Varying a nanobody against an FeS cluster biogenesis protein

The target was an FeS cluster biogenesis domain-containing protein from Liquorilactobacillus.

Target sequence: MFLKITPAVQKRLNKYLKQPALKVLLNFDDGVGLYSRVQATCSLEVNFNLIIVNSSADLTDFDSQVNTSMGSFLIKGYSKEFLDEKNRLFLTKFGSLCLTGDRTGLIANNLPIIDLSQTTEKPKIGLEPIDEIAN

Starting nanobody, numbered sequentially along the chain: DVQLVESGGGLVQAGGSLRLSCAASGFTFSRYSMYWGRQAPGKGREWVSGINPNGRYTAYAKSVKGRFTISRDNAKNTLYLQMNNLKPEDTALYYCARAHPRRGGLLLWGQGTQVTVSS

The predicted pose of the binder on its target:
């Protein structure tokens, strides 16, 4: 399994990947966990985003990796099912990130890059903060 | 190949409890976040609860928080919903789900189990 990152996307990510303490998460936002940004509704939409984290991040759920043209990105292992053997991350003519696979075609569009490199605060999405009670 | 089979529904009086089960097969259960949803008569399906693969994180709809507890047993490939202090408005067909293969943004749902709460 491989993720090709086009030169235009590499330019956006290069400032992070030059910093050895930072990691890139290819995050399947499943509406659960510390990095969930999906609202918990009856039409729950789950999708990929990119998250930049520092060495203090809780990465327990990111138990696998995907090889890319910029090194390895961390991933939730189960979310590899939504990827193909050959995948591509590129910018549209409008500057939006798109993720495609060689068999699936469009996997995700409008992927945000979420920069958590300088924060210890967890993103809060959905009905209630889970980490105040569950952790 | 993927199968989700719910059980444990029934008729219960208000204030009572039920425990739902969802037997999973055809995939590596321990690697997936799992969900419960429900559909009351004449209404759309609503999300109820979710749990991550190792059970460390859970999430609940506001209407059920504090009354319902999601859990999983990865050795038995089974998802659970403990429902306490049941109310008539909890009457619904309850479904378990996982993320749909190859269609991000969608869930793959089971057939459901009926819960009926009498006043």
């Amino acid at each position: 399994m491989f993720l090709k990152i086009t030169p235009a996307v590499q330019k956006r990510l290069n400032k992070y990947l030059k910093q050895p303490a930072l990691k890139v998460l290819l995050n399947f936002d499943d509406g659960v966990g510390l990095y969930s940004r999906v609202q918990a509704t009856c039409s729950l939409e789950v999708n990929f985003n990119l998250i930049i984290v520092n060495s203090s991040a809780d990465l327990t759920d990111f138990d696998s990796q995907v090889n890319t043209s910029m090194g390895s990105f961390l991933i939730k292992g189960y979310s590899k099912e939504f990827l193909d053997e050959k995948n591509r991350l590129f910018l549209t003519k409008f500057g939006s990130l798109c993720l495609t696979g060689d068999r699936t075609g469009l996997i995700a569009n409008n992927l945000p890059i979420i920069d958590l490199s300088q924060t210890t605060e967890k993103p809060k999405i959905g009905l209630e903060p889970i980490d105040e009670i569950a952790n | 190949d993927v199968q989700l089979v719910e059980s444990g529904g029934g008729l219960v009086q208000a204030g009572g409890s039920l425990r739902l089960s969802c037997a999973a097969s055809g995939f590596t259960f321990s690697r997936y976040s799992m969900y419960w949803g429900r559909q009351a008569p004449g209404k759309g399906r609503e999300w109820v609860s979710g749990i991550n693969p190792n059970g460390r994180y859970t999430a609940y709809a506001k209407s059920v928080k504090g009354r319902f507890t999601i859990s999983r047993d990865n050795a038995k490939n089974t998802l659970y919903l403990q429902m306490n202090n049941l109310k008539p408005e909890d009457t619904a067909l309850y479904y378990c789900a996982r993320a749909h293969p190859r269609r991000g943004g969608l869930l793959l749902w089971g057939q459901g189990t009926q819960v009926t709460v009498s006043s």

All structures and effects on binding described here were computed, and none was measured.

The first variant was Ser33Phe, in the binder's CDR1 loop, where serine made a hydrogen bond to the target's Asp30. With this replacement in the sequence, predicted affinity fell, and the starting design remained the incumbent, the best so far. The variant could not be placed confidently on the target. Phenylalanine probably suffered from its bulk and from having no hydroxyl to offer the aspartate.

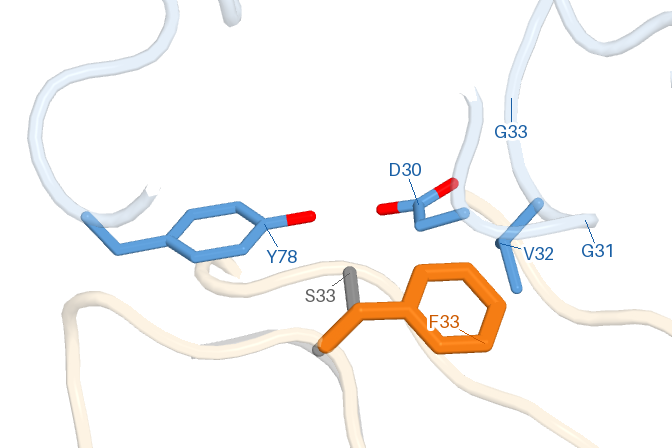
Ser33Phe laid onto the earlier design's pose, with the old side chain gray, the new one orange, and the target's Asp30, Val32, Tyr78 and neighbors blue. The close-ups each come from a single predicted structure, whose polar contacts are dashed; the discussion ignores those that don't recur across predictions.

Asn52Leu, in CDR2, changed a residue that hydrogen-bonded to the target's Asp61. This variant's predicted affinity was lower than the incumbent's, and no reliable binding arrangement emerged. A likely reason was that leucine put a hydrocarbon beside a carboxylate that had previously had a polar partner.

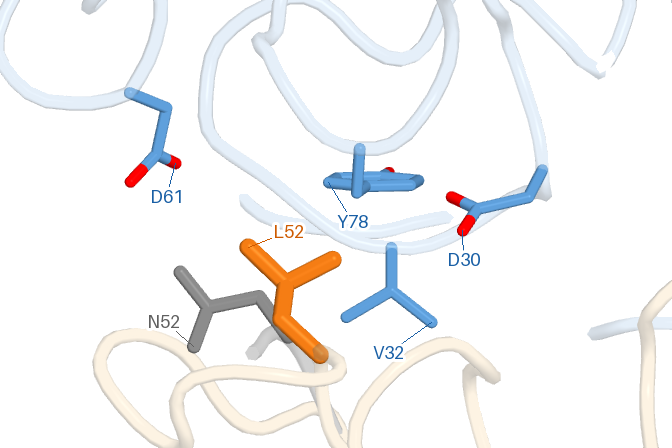
Asn52Leu with the target's Asp30, Val32, Asp61 and Tyr78.

Arg102Ala shortened a CDR3 side chain that had no consistent contact with the target. The binder bearing it was predicted to hold on about as tightly as the incumbent, which stayed in place. Alanine found no steady partner either, although the binder's Ala59 now touched the target's Val32. The arginine apparently contributed little.

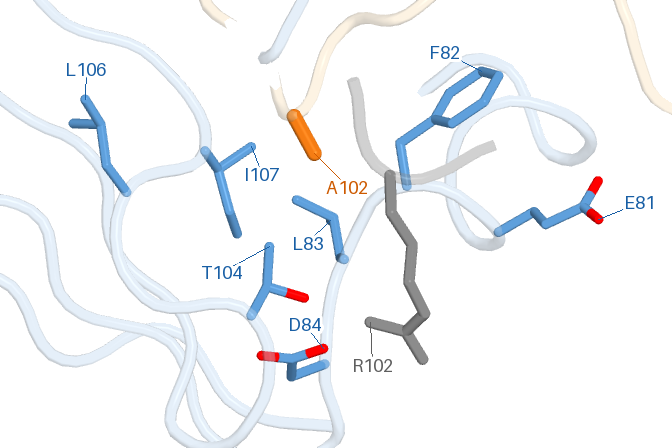
Arg102Ala with target residues including Glu81, Phe82, Asp84 and Thr104.

Arg31Asp reversed the charge of a CDR1 residue that rested against the target's Gly77. Once aspartate was in place, predicted affinity dropped sharply, and the modelled complex became uncertain. The neighboring binder residues Tyr32 and Ser33 had bonded to the target's Glu81 and Asp30, so the new negative charge may have been repelled by an already acidic surface.

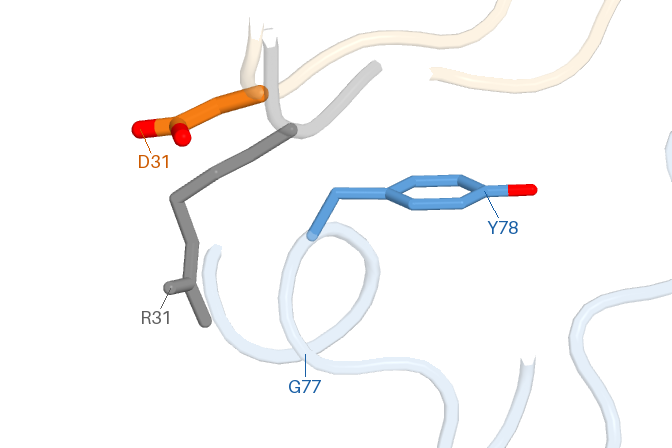
Arg31Asp with the target's Gly77 and Tyr78.

Gly105Leu added a side chain where CDR3 grazed the target's Leu44, Glu45 and Val46. Computed affinity was similar to the incumbent's, and the replacement was not kept. Leucine only brushed Glu45 and Val46, but the binder shifted. Its Ala59, Pro101 and Arg102 gained contacts with the target's Val32, Phe82 and Thr104, respectively, while its Tyr32 left the target's Tyr78 and its Trp47 left the target's Ala40 and Thr41. The gains and losses may have roughly cancelled.

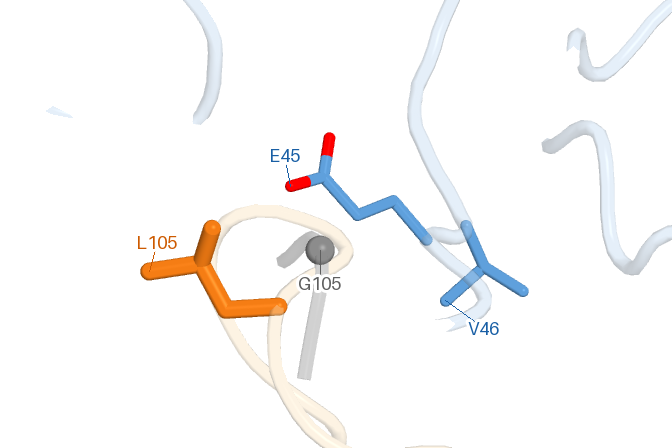
Gly105Leu with the target's Glu45 and Val46.

Ser33Tyr put a phenol ring in place of the serine bonded to the target's Asp30. This binder was predicted to engage the target far less tightly than the incumbent, and it had no dependable placement. A hydroxyl alone was evidently not enough, perhaps because tyrosine carries it much farther from the backbone, at the end of a bulky ring.

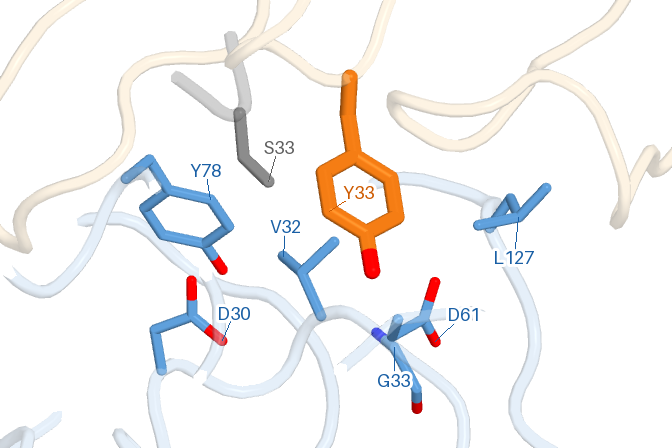
Ser33Tyr with target residues including Asp30, Val32, Asp61 and Tyr78.

Ala99Pro changed a CDR3 residue that lay against the target's Phe82. With proline in the sequence, predicted affinity rose, and this variant became the incumbent. Pro99 sat against the target's Phe28 and Val46, while the binder's Pro101 took up contact with Phe82. Proline's nonpolar ring probably suited this hydrophobic patch, and its restricted backbone may also have steadied the loop.

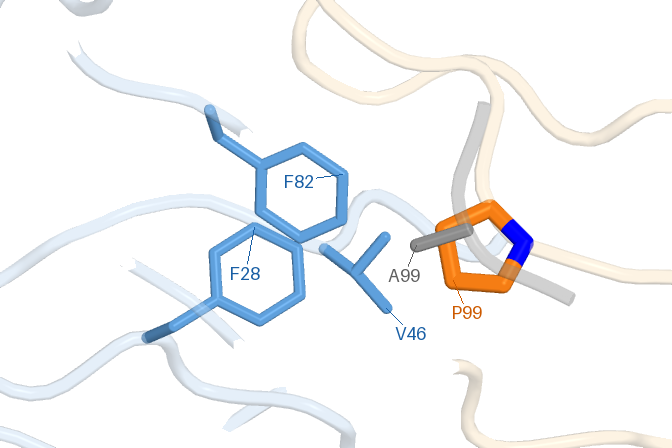
Ala99Pro with the target's Phe28, Val46 and Phe82.

With Pro99 carried forward, Ser33Lys replaced a serine that now both pressed against and hydrogen-bonded to the target's Asp30. The variant's expected affinity was far below the incumbent's, and its position on the target was unresolved. Lysine can pair with aspartate, but it was probably too long for a spot where serine already reached that partner.

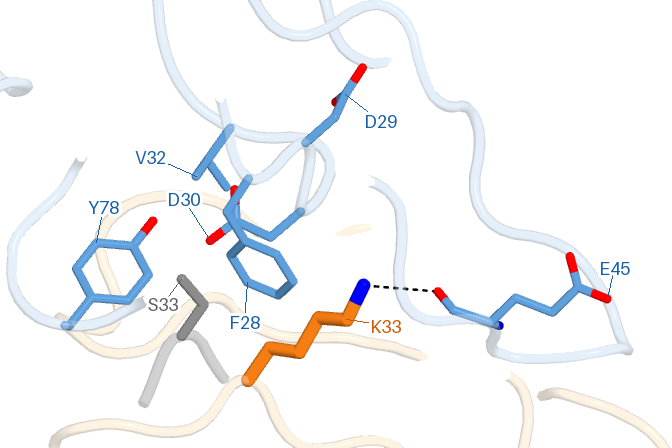
Ser33Lys with target residues including Phe28, Asp29, Asp30 and Glu45.

Arg31Lys exchanged one positive side chain for another, at a position that by then only skimmed the target's Tyr78 and Glu81. The binder carrying it was modelled as binding about as tightly as the incumbent, so arginine stayed. Lysine lightly touched Tyr78, and the binder's Pro99 added a contact with the target's Phe82. Together with the aspartate result, this suggested that charge mattered more here than exact shape.

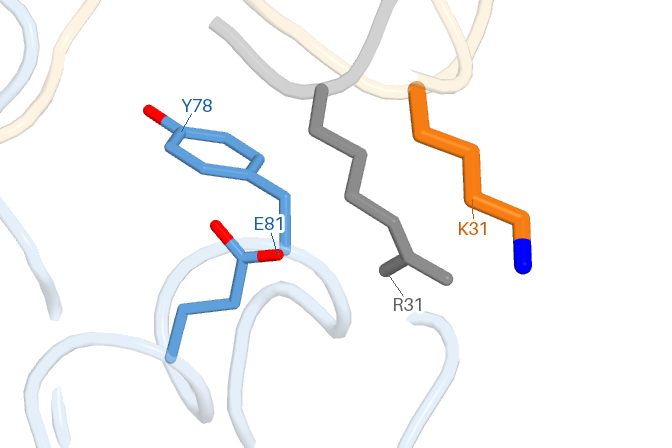
Arg31Lys with the target's Tyr78 and Glu81.

Tyr57Trp enlarged a CDR2 ring that lay across the target's Gly33, Leu34, Asp61 and Ile125. With tryptophan present, predicted affinity was essentially unchanged, and the incumbent stood. The new ring kept those contacts, reached the target's Val32 and hydrogen-bonded to Asp61. The contacts did not explain why these additions brought no benefit.

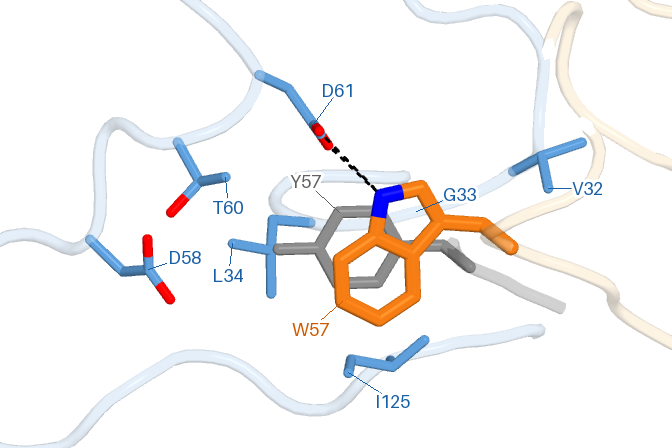
Tyr57Trp with target residues including Val32, Gly33, Leu34, Asp61 and Ile125.

Ser33Asp put a negative charge in place of the CDR1 serine that touched and hydrogen-bonded to the target's Asp30. This variant's predicted affinity was far lower than the incumbent's, with no trustworthy bound structure. Two carboxylates so close together probably repelled each other.

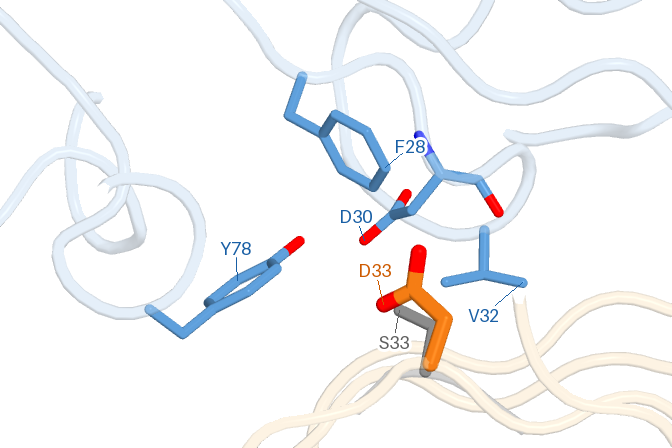
Ser33Asp laid onto the earlier design's pose, with the target's Phe28, Asp30, Val32 and Tyr78.

Gly50Leu gave a side chain to a CDR2 position in faint contact with the target's Val32. The binder bearing it was predicted to grip the target more tightly than the incumbent, and Leu50 was carried forward alongside Pro99. Leucine settled against the target's Gly31 and Leu127, and the binder moved. Its Asn52 met the target's Val32 and its Lys62 met the target's Glu128, while its Tyr57 parted from the target's Leu34. Leucine plausibly filled space that glycine had left empty, though the repositioning may also have helped.

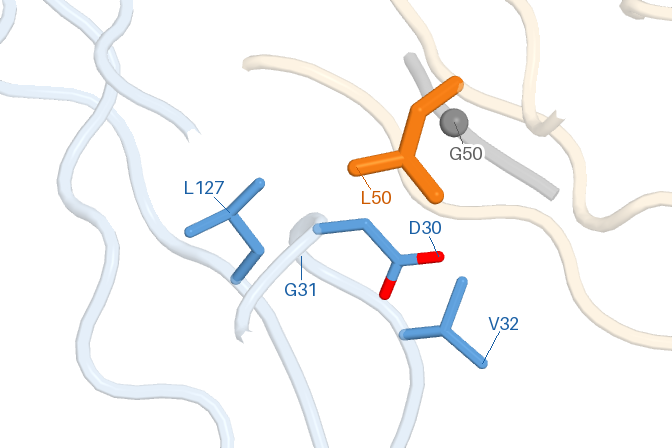
Gly50Leu with the target's Asp30, Gly31, Val32 and Leu127.

Tyr35Thr shortened a CDR1 residue that hydrogen-bonded to the backbone of the target's Asp30 and nestled against that residue and the target's Leu44 and Val46. Once threonine was in the sequence, predicted affinity fell steeply, and the binder could no longer be placed with confidence. Threonine has a hydroxyl, but it was probably too short to reach the Asp30 backbone or cover the nonpolar side chains nearby.

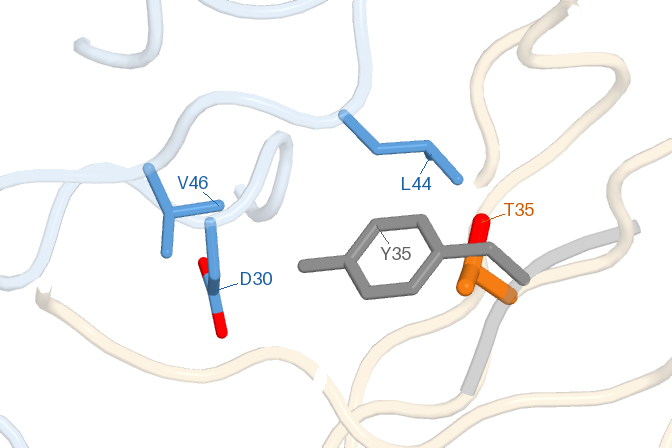
Tyr35Thr with the target's Asp30, Leu44 and Val46.

Tyr35Leu put a purely nonpolar side chain in place of the same tyrosine, with its contacts to the target's Asp30, Leu44 and Val46. Computed affinity was far below the incumbent's, and no convincing complex formed. Hydrophobicity alone seemed insufficient, suggesting that the position needed tyrosine's ring, its far-reaching hydroxyl, or both.

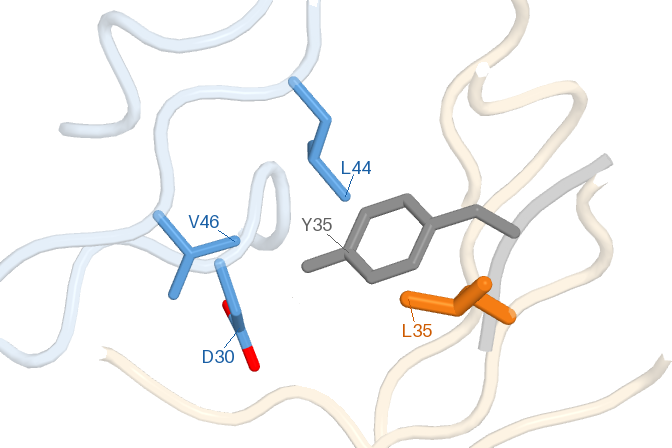
Tyr35Leu with the target's Asp30, Leu44 and Val46.

Ser33Thr added a methyl group to the serine bonded to the target's Asp30. The binder bearing it was predicted to engage the target more tightly than the incumbent, and it took over. Threonine kept the hydrogen bond and packing with Asp30 and also touched the target's Val32, although the binder's Lys62 lost contact with the target's Glu128. The new side chain probably held the hydroxyl at the same short reach while offering valine a little nonpolar surface.

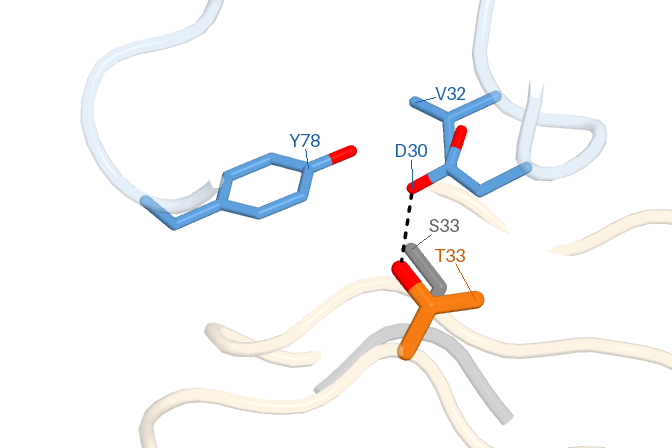
Ser33Thr with the target's Asp30, Val32 and Tyr78.

Asn52Asp introduced a charge at a residue now resting on the target's Val32. With this replacement, expected affinity stayed about level, and asparagine was retained. Aspartate made the same contact, presumably because it has nearly the same shape. The position was no longer bonded to the target's Asp61, which may explain why the charge was tolerated.

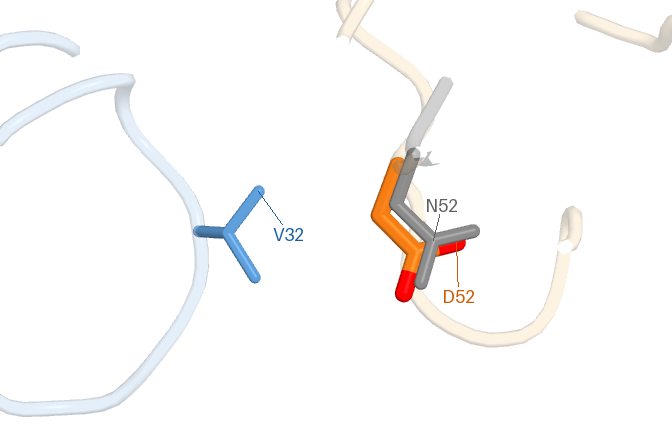
Asn52Asp with the target's Val32.

Gly55Leu changed a CDR2 residue with no lasting target contact. This variant's predicted affinity was lower than the incumbent's. Leucine found no partner either, and the binder's Trp47 lost contact with the target's Gln39. The effect was probably indirect, since glycine allows loop conformations that leucine adopts poorly.

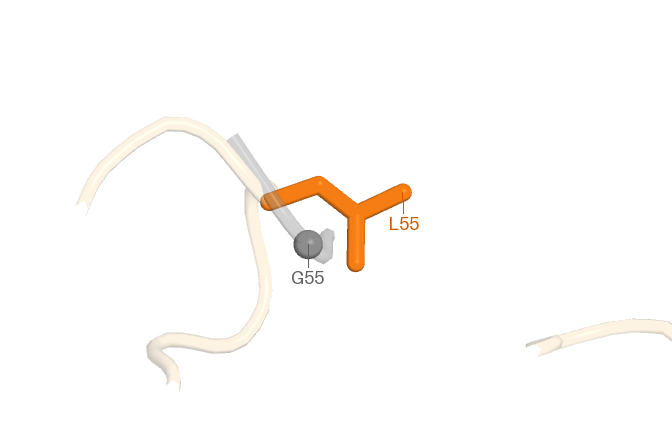
Gly55Leu, with no target residue close enough to be drawn.

The best design overall was Ser33Thr/Gly50Leu/Ala99Pro, which had a confidently modelled interface and ranked far above the start in predicted binding.

Its sequence: DVQLVESGGGLVQAGGSLRLSCAASGFTFSRYTMYWGRQAPGKGREWVSLINPNGRYTAYAKSVKGRFTISRDNAKNTLYLQMNNLKPEDTALYYCARPHPRRGGLLLWGQGTQVTVSS

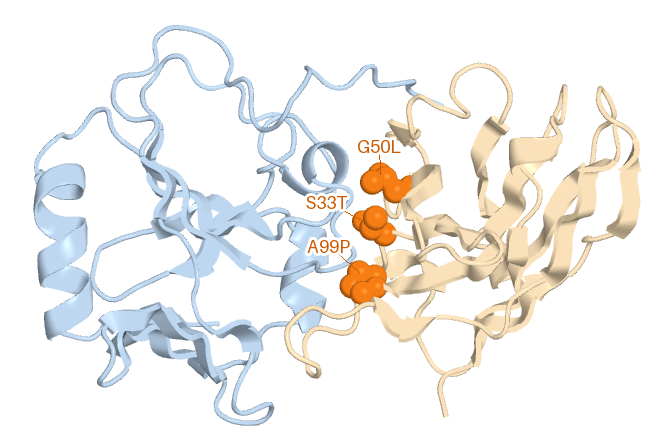
The whole final complex, with the target pale blue, the binder pale orange and the Ser33Thr/Gly50Leu/Ala99Pro side chains as orange spheres.

The predictions favored a close fit to the target loop from Asp30 to Gly33. On the binder, that meant a short hydroxyl-bearing residue at 33, preferably threonine, along with tyrosine at 35 and leucine at 50. Either tyrosine or tryptophan served at 57, and either asparagine or aspartate at 52 in the final setting. The predictions also favored nonpolar cover for the target's Phe28, Val46 and Phe82, supplied by proline at binder position 99. The binder's Trp47, Leu107 and Trp109 lay against the target's Leu44, though these were never varied. A positive residue suited binder position 31, where arginine ended up in a salt bridge with the target's Glu81.

The binder changes that the predictions disfavored were bulky or charged residues at 33, shorter substitutes for Tyr35, a negative charge at 31, and leucine in place of Asn52 or Gly55.